The binder covered a surface made of helices and an adjoining β-strand near the N-terminus of the target, a type II toxin-antitoxin system RelE/ParE family toxin from Bacteroidota. The binder was a nanobody (VHH) of 122 residues. All structures and binding outcomes here were computed, and none came from an assay.

Target sequence: MAYRLQFFDEVIVDIQEAKNWYKEQKDGLEIKFSLAVEIALERITKFPTAYSIRYKNIRLIYTKTFPYVIHYYVDELHQLVVITAIVHRKRHPDTARKRV

Starting nanobody: EVQLVESGGGLVQPGGSLTLSCAASGFTFSFYSMAWYRQAPGKKRELVAGILSSGLALYADSVKGRFTISRDNAKNSVYLQMNSLRAEDTAVYYCAAAQGLLGLLLGEIDYWGQGTLVTVSS

The predicted pose of the binder on its target:
């Protein structure tokens, strides 16, 4: 059975910033970005430990097509995947690391 | 004409269970993400649970482990199974439809139902 999702409040801002930026580049890109994020999230809810831990208890998955990284940890007791950041892959690593 | 019609609300005692249903019409249901929001008196309307068109579910912290959202695309319906109900779950529950993950997370809702009242009281 797939794990459930939970999001840090900062991730709402992460998504708003990325959505706004892609819409400014071209109408419709924000929709494609959203789909890429959804596909990545579905992957990690089905296979929550498929990717190795990179720092503290955080794992990373990269979106297809778009250069974004989803940071998450797994709460196996509650069967949750907790999303801590969705940020551009070239963003300073402290941006996401400081949240945990 | 888009319609979202909620049913299943009512009075229930603490610890009890209810199932809410939402029947949708007037749009291509399988392309939409669906959600339940609730609003208690004097409070802001808040997301309770969402289910993406892919079937991926998300939940507010306050209901995790107690509520389960599901959808049946063949019946154009979305459901909320509410278990272990508490007094603080008392609210009007609204069915909502949005396009994509961002709509659900940001509260950018295309269609709302009229709501169904859930009262949890001794």
């Amino acid at each position: 059975m797939a794990y459930r999702l939970q999001f840090f409040d900062e991730v709402i801002v992460d998504i708003q910033e990325a959505k706004n930026w892609y819409k400014e580049q071209k109408d419709g890109l924000e929709i494609k970005f959203s789909l890429a994020v959804e596909i990545a999230l579905e992957r990690i809810t089905k296979f929550p430990t498929a990717y190795s831990i990179r720092y503290k208890n955080i794992r990373l998955i990269y979106t297809k097509t778009f250069p974004y990284v989803i940071h998450y940890y797994v709460d196996e007791l509650h069967q949750l995947v907790v999303i801590t950041a969705i940020v551009h892959r070239k963003r300073h690593p402290d941006t996401a690391r400081k949240r945990v | 004409e888009v319609q979202l019609v909620e049913s299943g609300g009512g009075l229930v005692q603490p610890g009890g269970s209810l199932t809410l249903s939402c029947a949708a019409s007037g749009f291509t249901f399988s392309f939409y993400s669906m959600a339940w929001y609730r609003q208690a008196p004097g409070k802001k309307r808040e997301l309770v649970a969402g289910i993406l068109s892919s079937g991926l579910a998300l939940y507010a912290d306050s209901v995790k482990g107690r509520f389960t959202i599901s959808r049946d695309n063949a019946k154009n319906s979305v459901y909320l199974q509410m278990n272990s109900l508490r007094a603080e779950d008392t609210a009007v529950y609204y069915c909502a439809a949005a396009q994509g993950l961002l709509g659900l997370l940001l509260g950018e809702i295309d269609y709302w139902g009229q709501g169904t009242l859930v009262t949890v009281s001794s």

Numbering runs sequentially along each chain, not by an antibody scheme. Every substitution was made in the nanobody and compared with the parent sequence, meaning the best design up to that point.

In the starting model, the binder's CDR2 lay against target strand residues R4, L5 and F7 and reached helical residues E38, L41 and T45. Its leucine-rich CDR3 touched target F7, I15, Q16, K19 and E38.

## Variant 1: L101→Y

Consider L101→Y, which was predicted to worsen binding. In the parent sequence, this CDR3 leucine rested against target E38 and hydrogen-bonded to it through the backbone. With tyrosine, the binder could not be placed reliably, so a poor fit of the larger ring was only a guess.

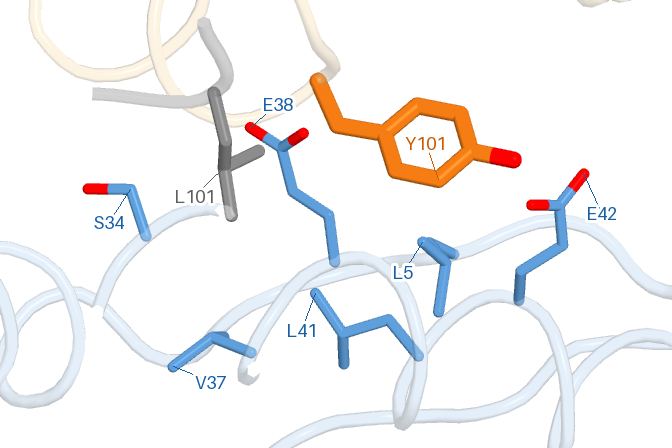
L101→Y near target S34, V37, E38 and L41, with the old side chain in gray, the new one in orange and target residues in blue. The close-ups each come from a single predicted structure, whose polar contacts are dashed; the description keeps to bonds found in a majority of the models.

## Variant 2: L105→F

L105→F left the nanobody a weaker binder in the prediction. The CDR3 leucine had lain against target F7. Two aromatic rings can pair well, but this variant settled into no dependable pose, suggesting that hydrophobic character alone was not enough here.

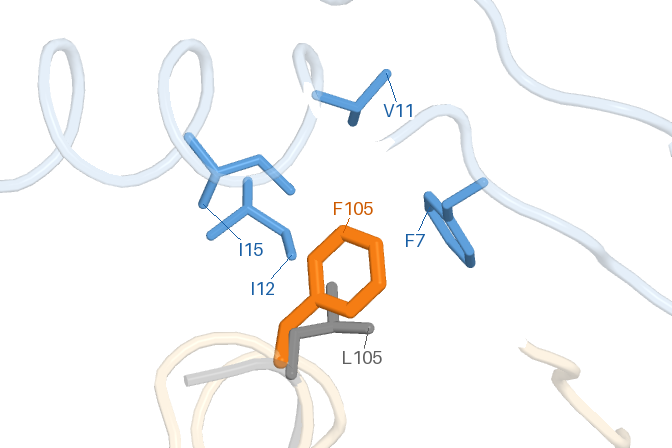
L105→F beside target F7, V11, I12 and I15.

## Variant 3: L106→F

The L106→F variant was expected to be less able to bind the target. L106, also in CDR3, had touched target Q16 on a helix. The new binding geometry was uncertain, though a rigid ring may have been harder to seat against that helix.

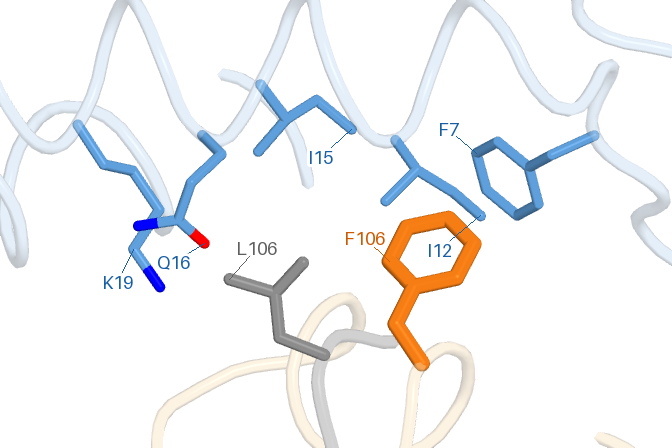
L106→F with target I12, I15, Q16 and K19.

## Variant 4: L101→D

Consider L101→D, which lowered predicted binding. The substitution put a carboxylate where leucine had met target E38, so charge repulsion was a plausible cause, although no trustworthy pose emerged to show it. Both replacements at this position had given up a compact nonpolar side chain.

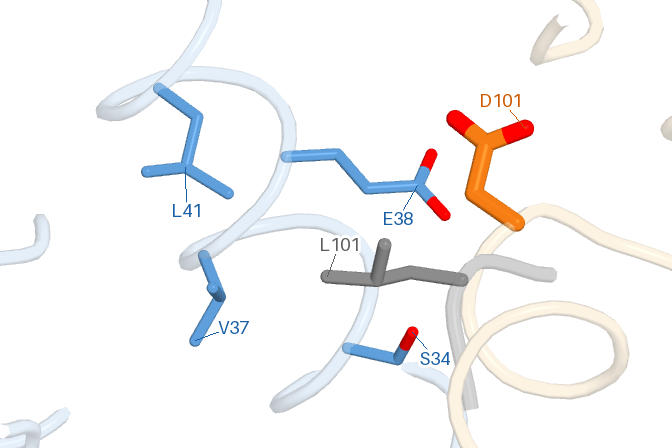
L101→D laid onto the parent sequence's pose, with target S34, V37, E38 and L41.

## Variant 5: L105→Y

L105→Y made the nanobody a weaker predicted binder. The complex was too uncertain to show what replaced leucine's contact with target F7. Since phenylalanine had also fared worse, the aromatic ring seemed a likelier cause than tyrosine's hydroxyl.

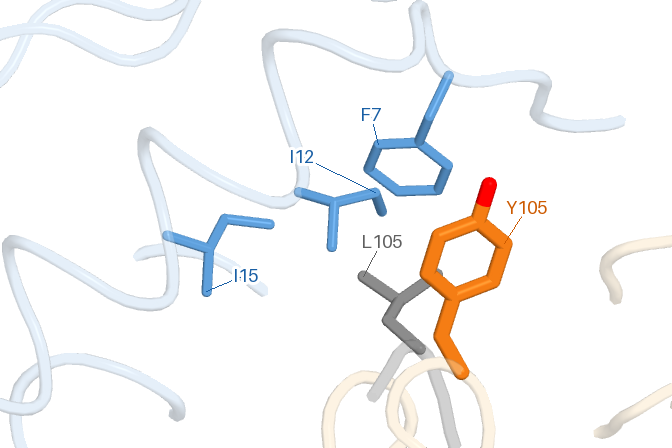
L105→Y next to target F7, I12 and I15.

## Variant 6: L56→T

The L56→T variant was predicted to be about as able to bind as the parent sequence. In CDR2, L56 had nestled against target L5, L41 and T45. The shorter threonine kept L5 and T45 but no longer reached L41, a contact that appeared dispensable. The parent sequence was retained.

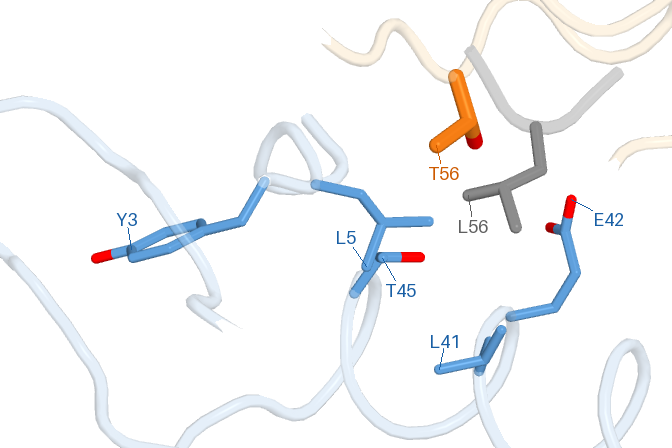
L56→T among target L5, L41, E42 and T45.

## Variant 7: L58→Y

Consider L58→Y, which worsened computed binding. L58 had met target F7 from CDR2, and the tyrosine variant had no well-defined position on the target. Together with the results at binder position 105, this suggested that the space around F7 suited leucine better than another ring.

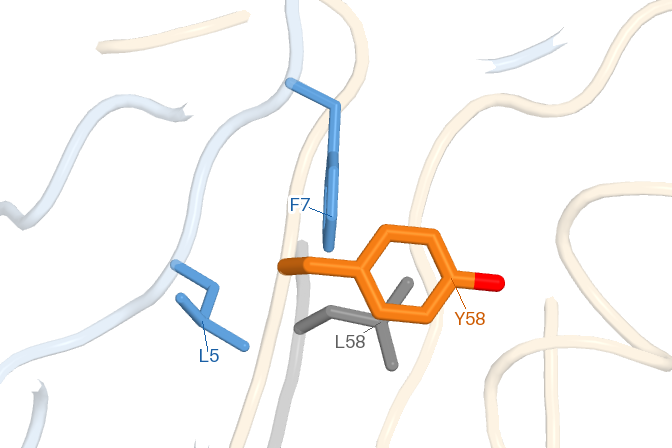
L58→Y alongside target L5 and F7.

## Variant 8: L56→W

L56→W left the nanobody a weaker binder as modelled. Leucine had fitted where target strand residue L5 met helical L41 and T45. Tryptophan may have been too large for that junction, but its contacts could not be assigned with confidence.

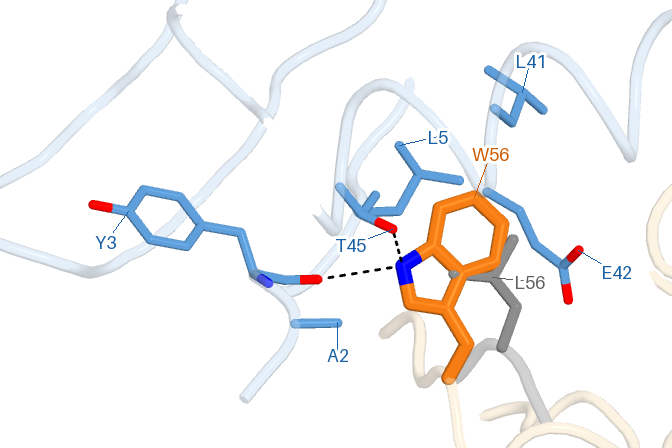
L56→W near target Y3, L5, L41 and T45.

## Variant 9: L56→D

The L56→D variant was expected to bind the target less well. No reliable arrangement replaced leucine's contacts with target L5, L41 and T45. Because the similarly sized threonine had been tolerated, the likely cost was bringing a charge into a largely nonpolar patch.

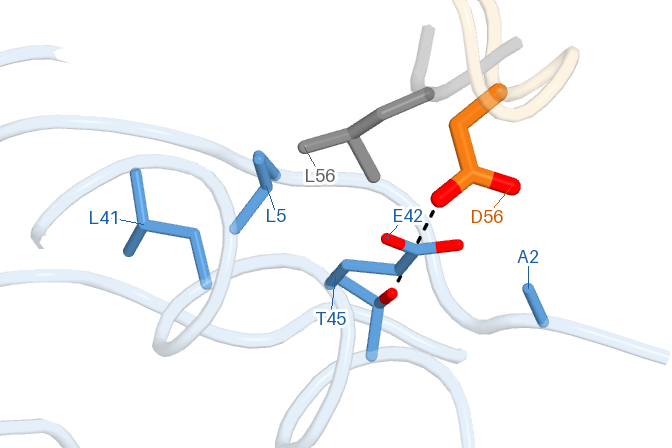
L56→D with target L5, L41, E42 and T45.

## Variant 10: Y59→R

Consider Y59→R, which improved predicted binding. The CDR2 tyrosine had leaned on target R4. Arginine instead hydrogen-bonded to target Q6, touched L80 and made a backbone-to-backbone hydrogen bond with L5.

Its positive charge sat close to that of target R4, which would ordinarily be unfavorable. Closer engagement of the strand apparently outweighed that cost. This variant became the parent sequence.

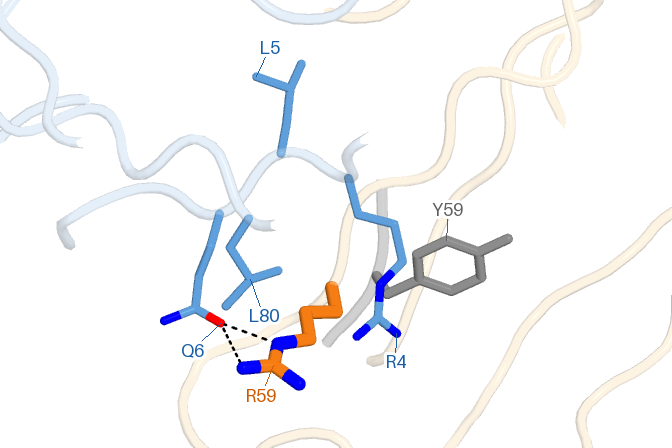
Y59→R beside target R4, L5, Q6 and L80.

## Variant 11: G100→Y

G100→Y left the nanobody a stronger predicted binder. The CDR3 glycine had only grazed target E38, whereas tyrosine lay against target I31 and L35. Covering these nonpolar helical side chains with a broad ring probably supplied the gain.

Elsewhere, binder L102 picked up target F33 and binder L105 picked up target I12, while binder L106 lost a contact with target K19. The parent sequence now carried Y59→R + G100→Y.

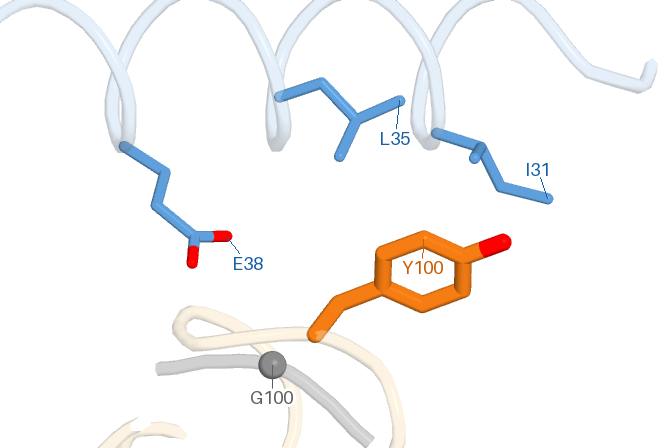
G100→Y with target I31, L35 and E38.

## Variant 12: S53→R

The S53→R variant was predicted to be far better able to bind the target. The CDR2 serine had made no lasting contact, but the long, positively charged arginine formed a salt bridge with target E38.

Backbone hydrogen bonds also formed from binder L101 to target E38, as in the starting model, and from binder L102 to target S34. Binder L56 regained target L41, while binder L52 and L105 lost target E38 and I12, respectively. The charge pair may have helped both directly and by steadying the loops along this helix. The parent sequence became S53→R + Y59→R + G100→Y.

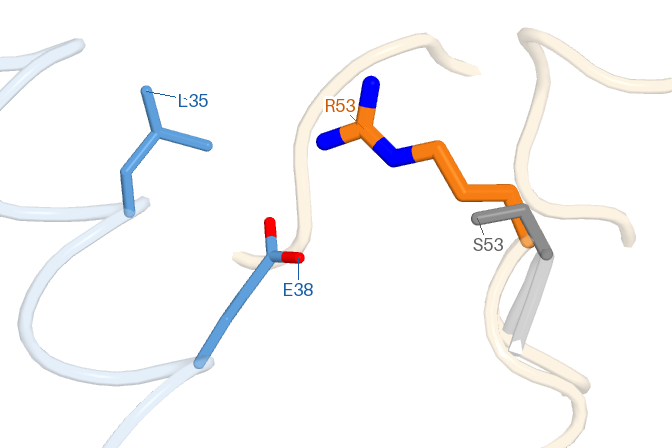
S53→R near target L35 and E38.

## Variant 13: L106→I

Consider L106→I, which reduced predicted binding. Isoleucine kept leucine's contacts with target I15 and Q16 and added K19. Binder L52 returned to target E38, and binder L56 slipped off target L41. These changes did not clearly explain the decline, and the substitution was not kept.

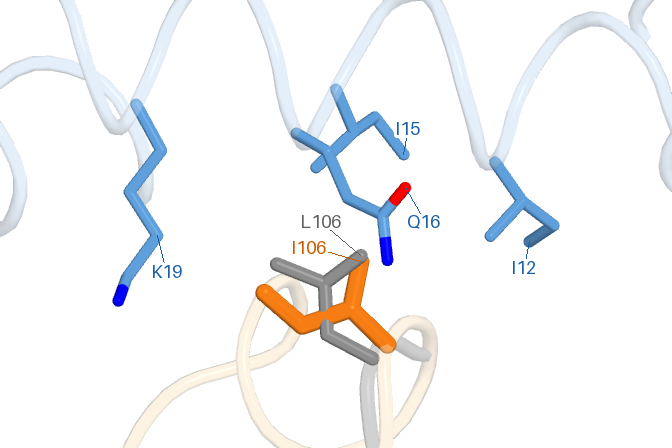
L106→I alongside target I12, I15, Q16 and K19.

## Variant 14: L56→W

L56→W, made this time in the updated parent sequence, left a far weaker predicted binder. Leucine had been in contact with target L5, L41, E42 and T45, and tryptophan again gave no credible placement. The gains elsewhere had apparently not made this junction tolerant of bulk.

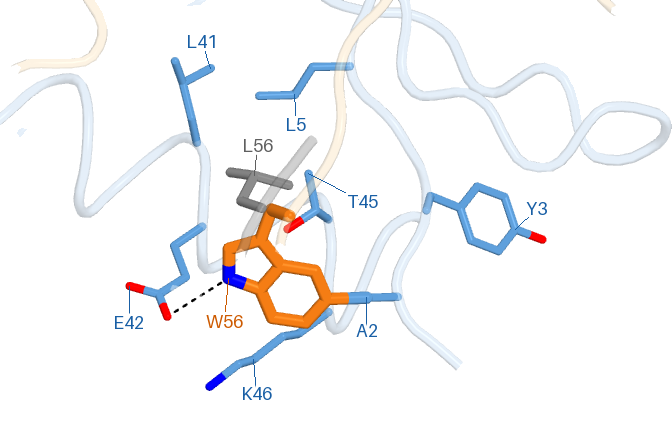
L56→W among target Y3, L5, L41, E42 and T45.

## Variant 15: L56→I

The L56→I variant was expected to bind about as well as the parent sequence, which stayed in place. Isoleucine retained target L5, E42 and T45 but lost L41. As with threonine, an uncharged side chain of modest size seemed sufficient.

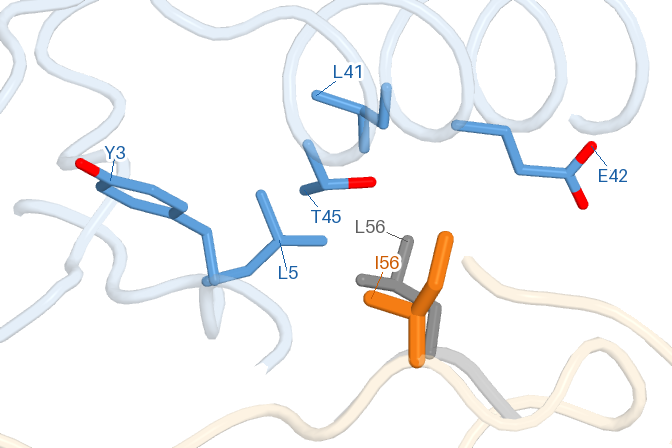
L56→I next to target L5, L41, E42 and T45.

## Variant 16: L102→I

Consider L102→I, which left predicted binding about the same. In CDR3, isoleucine preserved leucine's contacts with target I15 and S34, including the backbone hydrogen bond to S34, and exchanged target F33 for E30. Binder L105 also gained target I12. The changes appeared to balance, and the substitution was not carried forward.

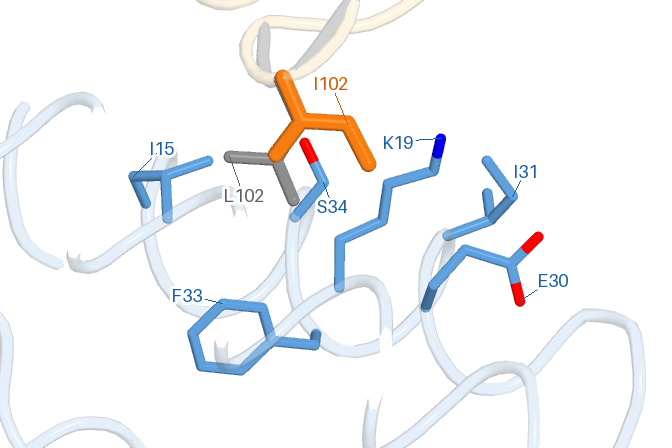
L102→I with target I15, E30, F33 and S34.

## Variant 17: L106→P

L106→P left the nanobody a far weaker binder in the prediction. Leucine had rested on target I15 and Q16, whereas proline held no consistent contact. Binder L102 lost target F33 and S34, along with its backbone hydrogen bond, and binder framework residue D61 came near the like-charged target D9.

New contacts from binder L104 to target I15 and from binder L105 to target Q16 did not compensate. Proline restricts the backbone and lacks an amide hydrogen, so it probably reshaped CDR3. The parent sequence was retained.

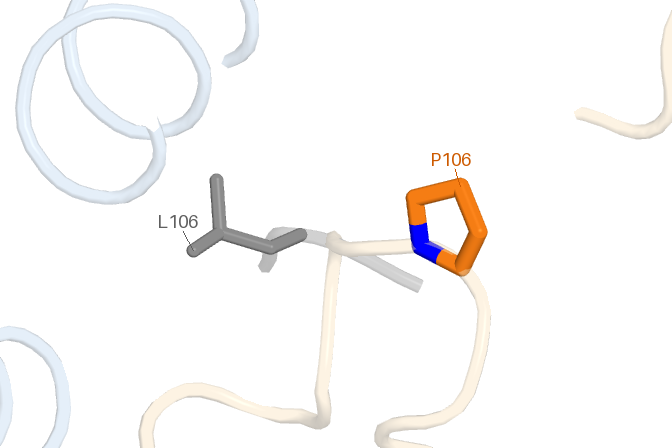
L106→P with the old binder laid onto the new pose and no target residue close enough to be drawn.

## The best design

The best design was variant 12, carrying S53→R + Y59→R + G100→Y. It was predicted to bind far better than the starting nanobody, and its interface was modelled with confidence.

Final nanobody: EVQLVESGGGLVQPGGSLTLSCAASGFTFSFYSMAWYRQAPGKKRELVAGILRSGLALRADSVKGRFTISRDNAKNSVYLQMNSLRAEDTAVYYCAAAQYLLGLLLGEIDYWGQGTLVTVSS

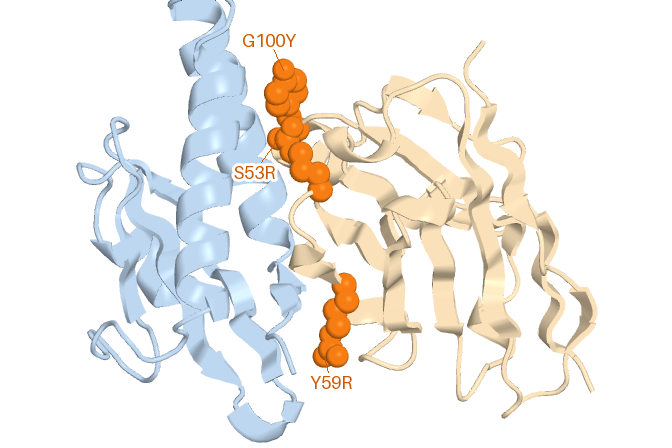
The whole final complex, with the target in pale blue, the binder in pale orange and the side chains that differ from the start as orange spheres.

## What the predictions favored

Along the target's helices, the predictions favored an arginine at binder position 53 to pair with target E38, the largest single gain, and a tyrosine at 100 to cover target I31 and L35. Along the strand, they favored arginine at 59, hydrogen-bonded to target L5 and Q6 despite the nearby R4. Binder S54, A57, D61 and E108 added polar links to target E42, L5, Q6 and K19, respectively, though no variant tested them.

Binder positions 56, 58, 101, 102, 105 and 106 supplied much of the nonpolar contact, and no replacement tried there surpassed leucine. Position 56 accepted threonine or isoleucine, and 102 accepted isoleucine, but at 106 even isoleucine lowered predicted binding. The predictions argued against aromatic rings at 56, 58, 101, 105 and 106 and against aspartate at 56 and 101, although uncertain poses left the reasons tentative. The heaviest penalties came from tryptophan at 56 and proline at 106.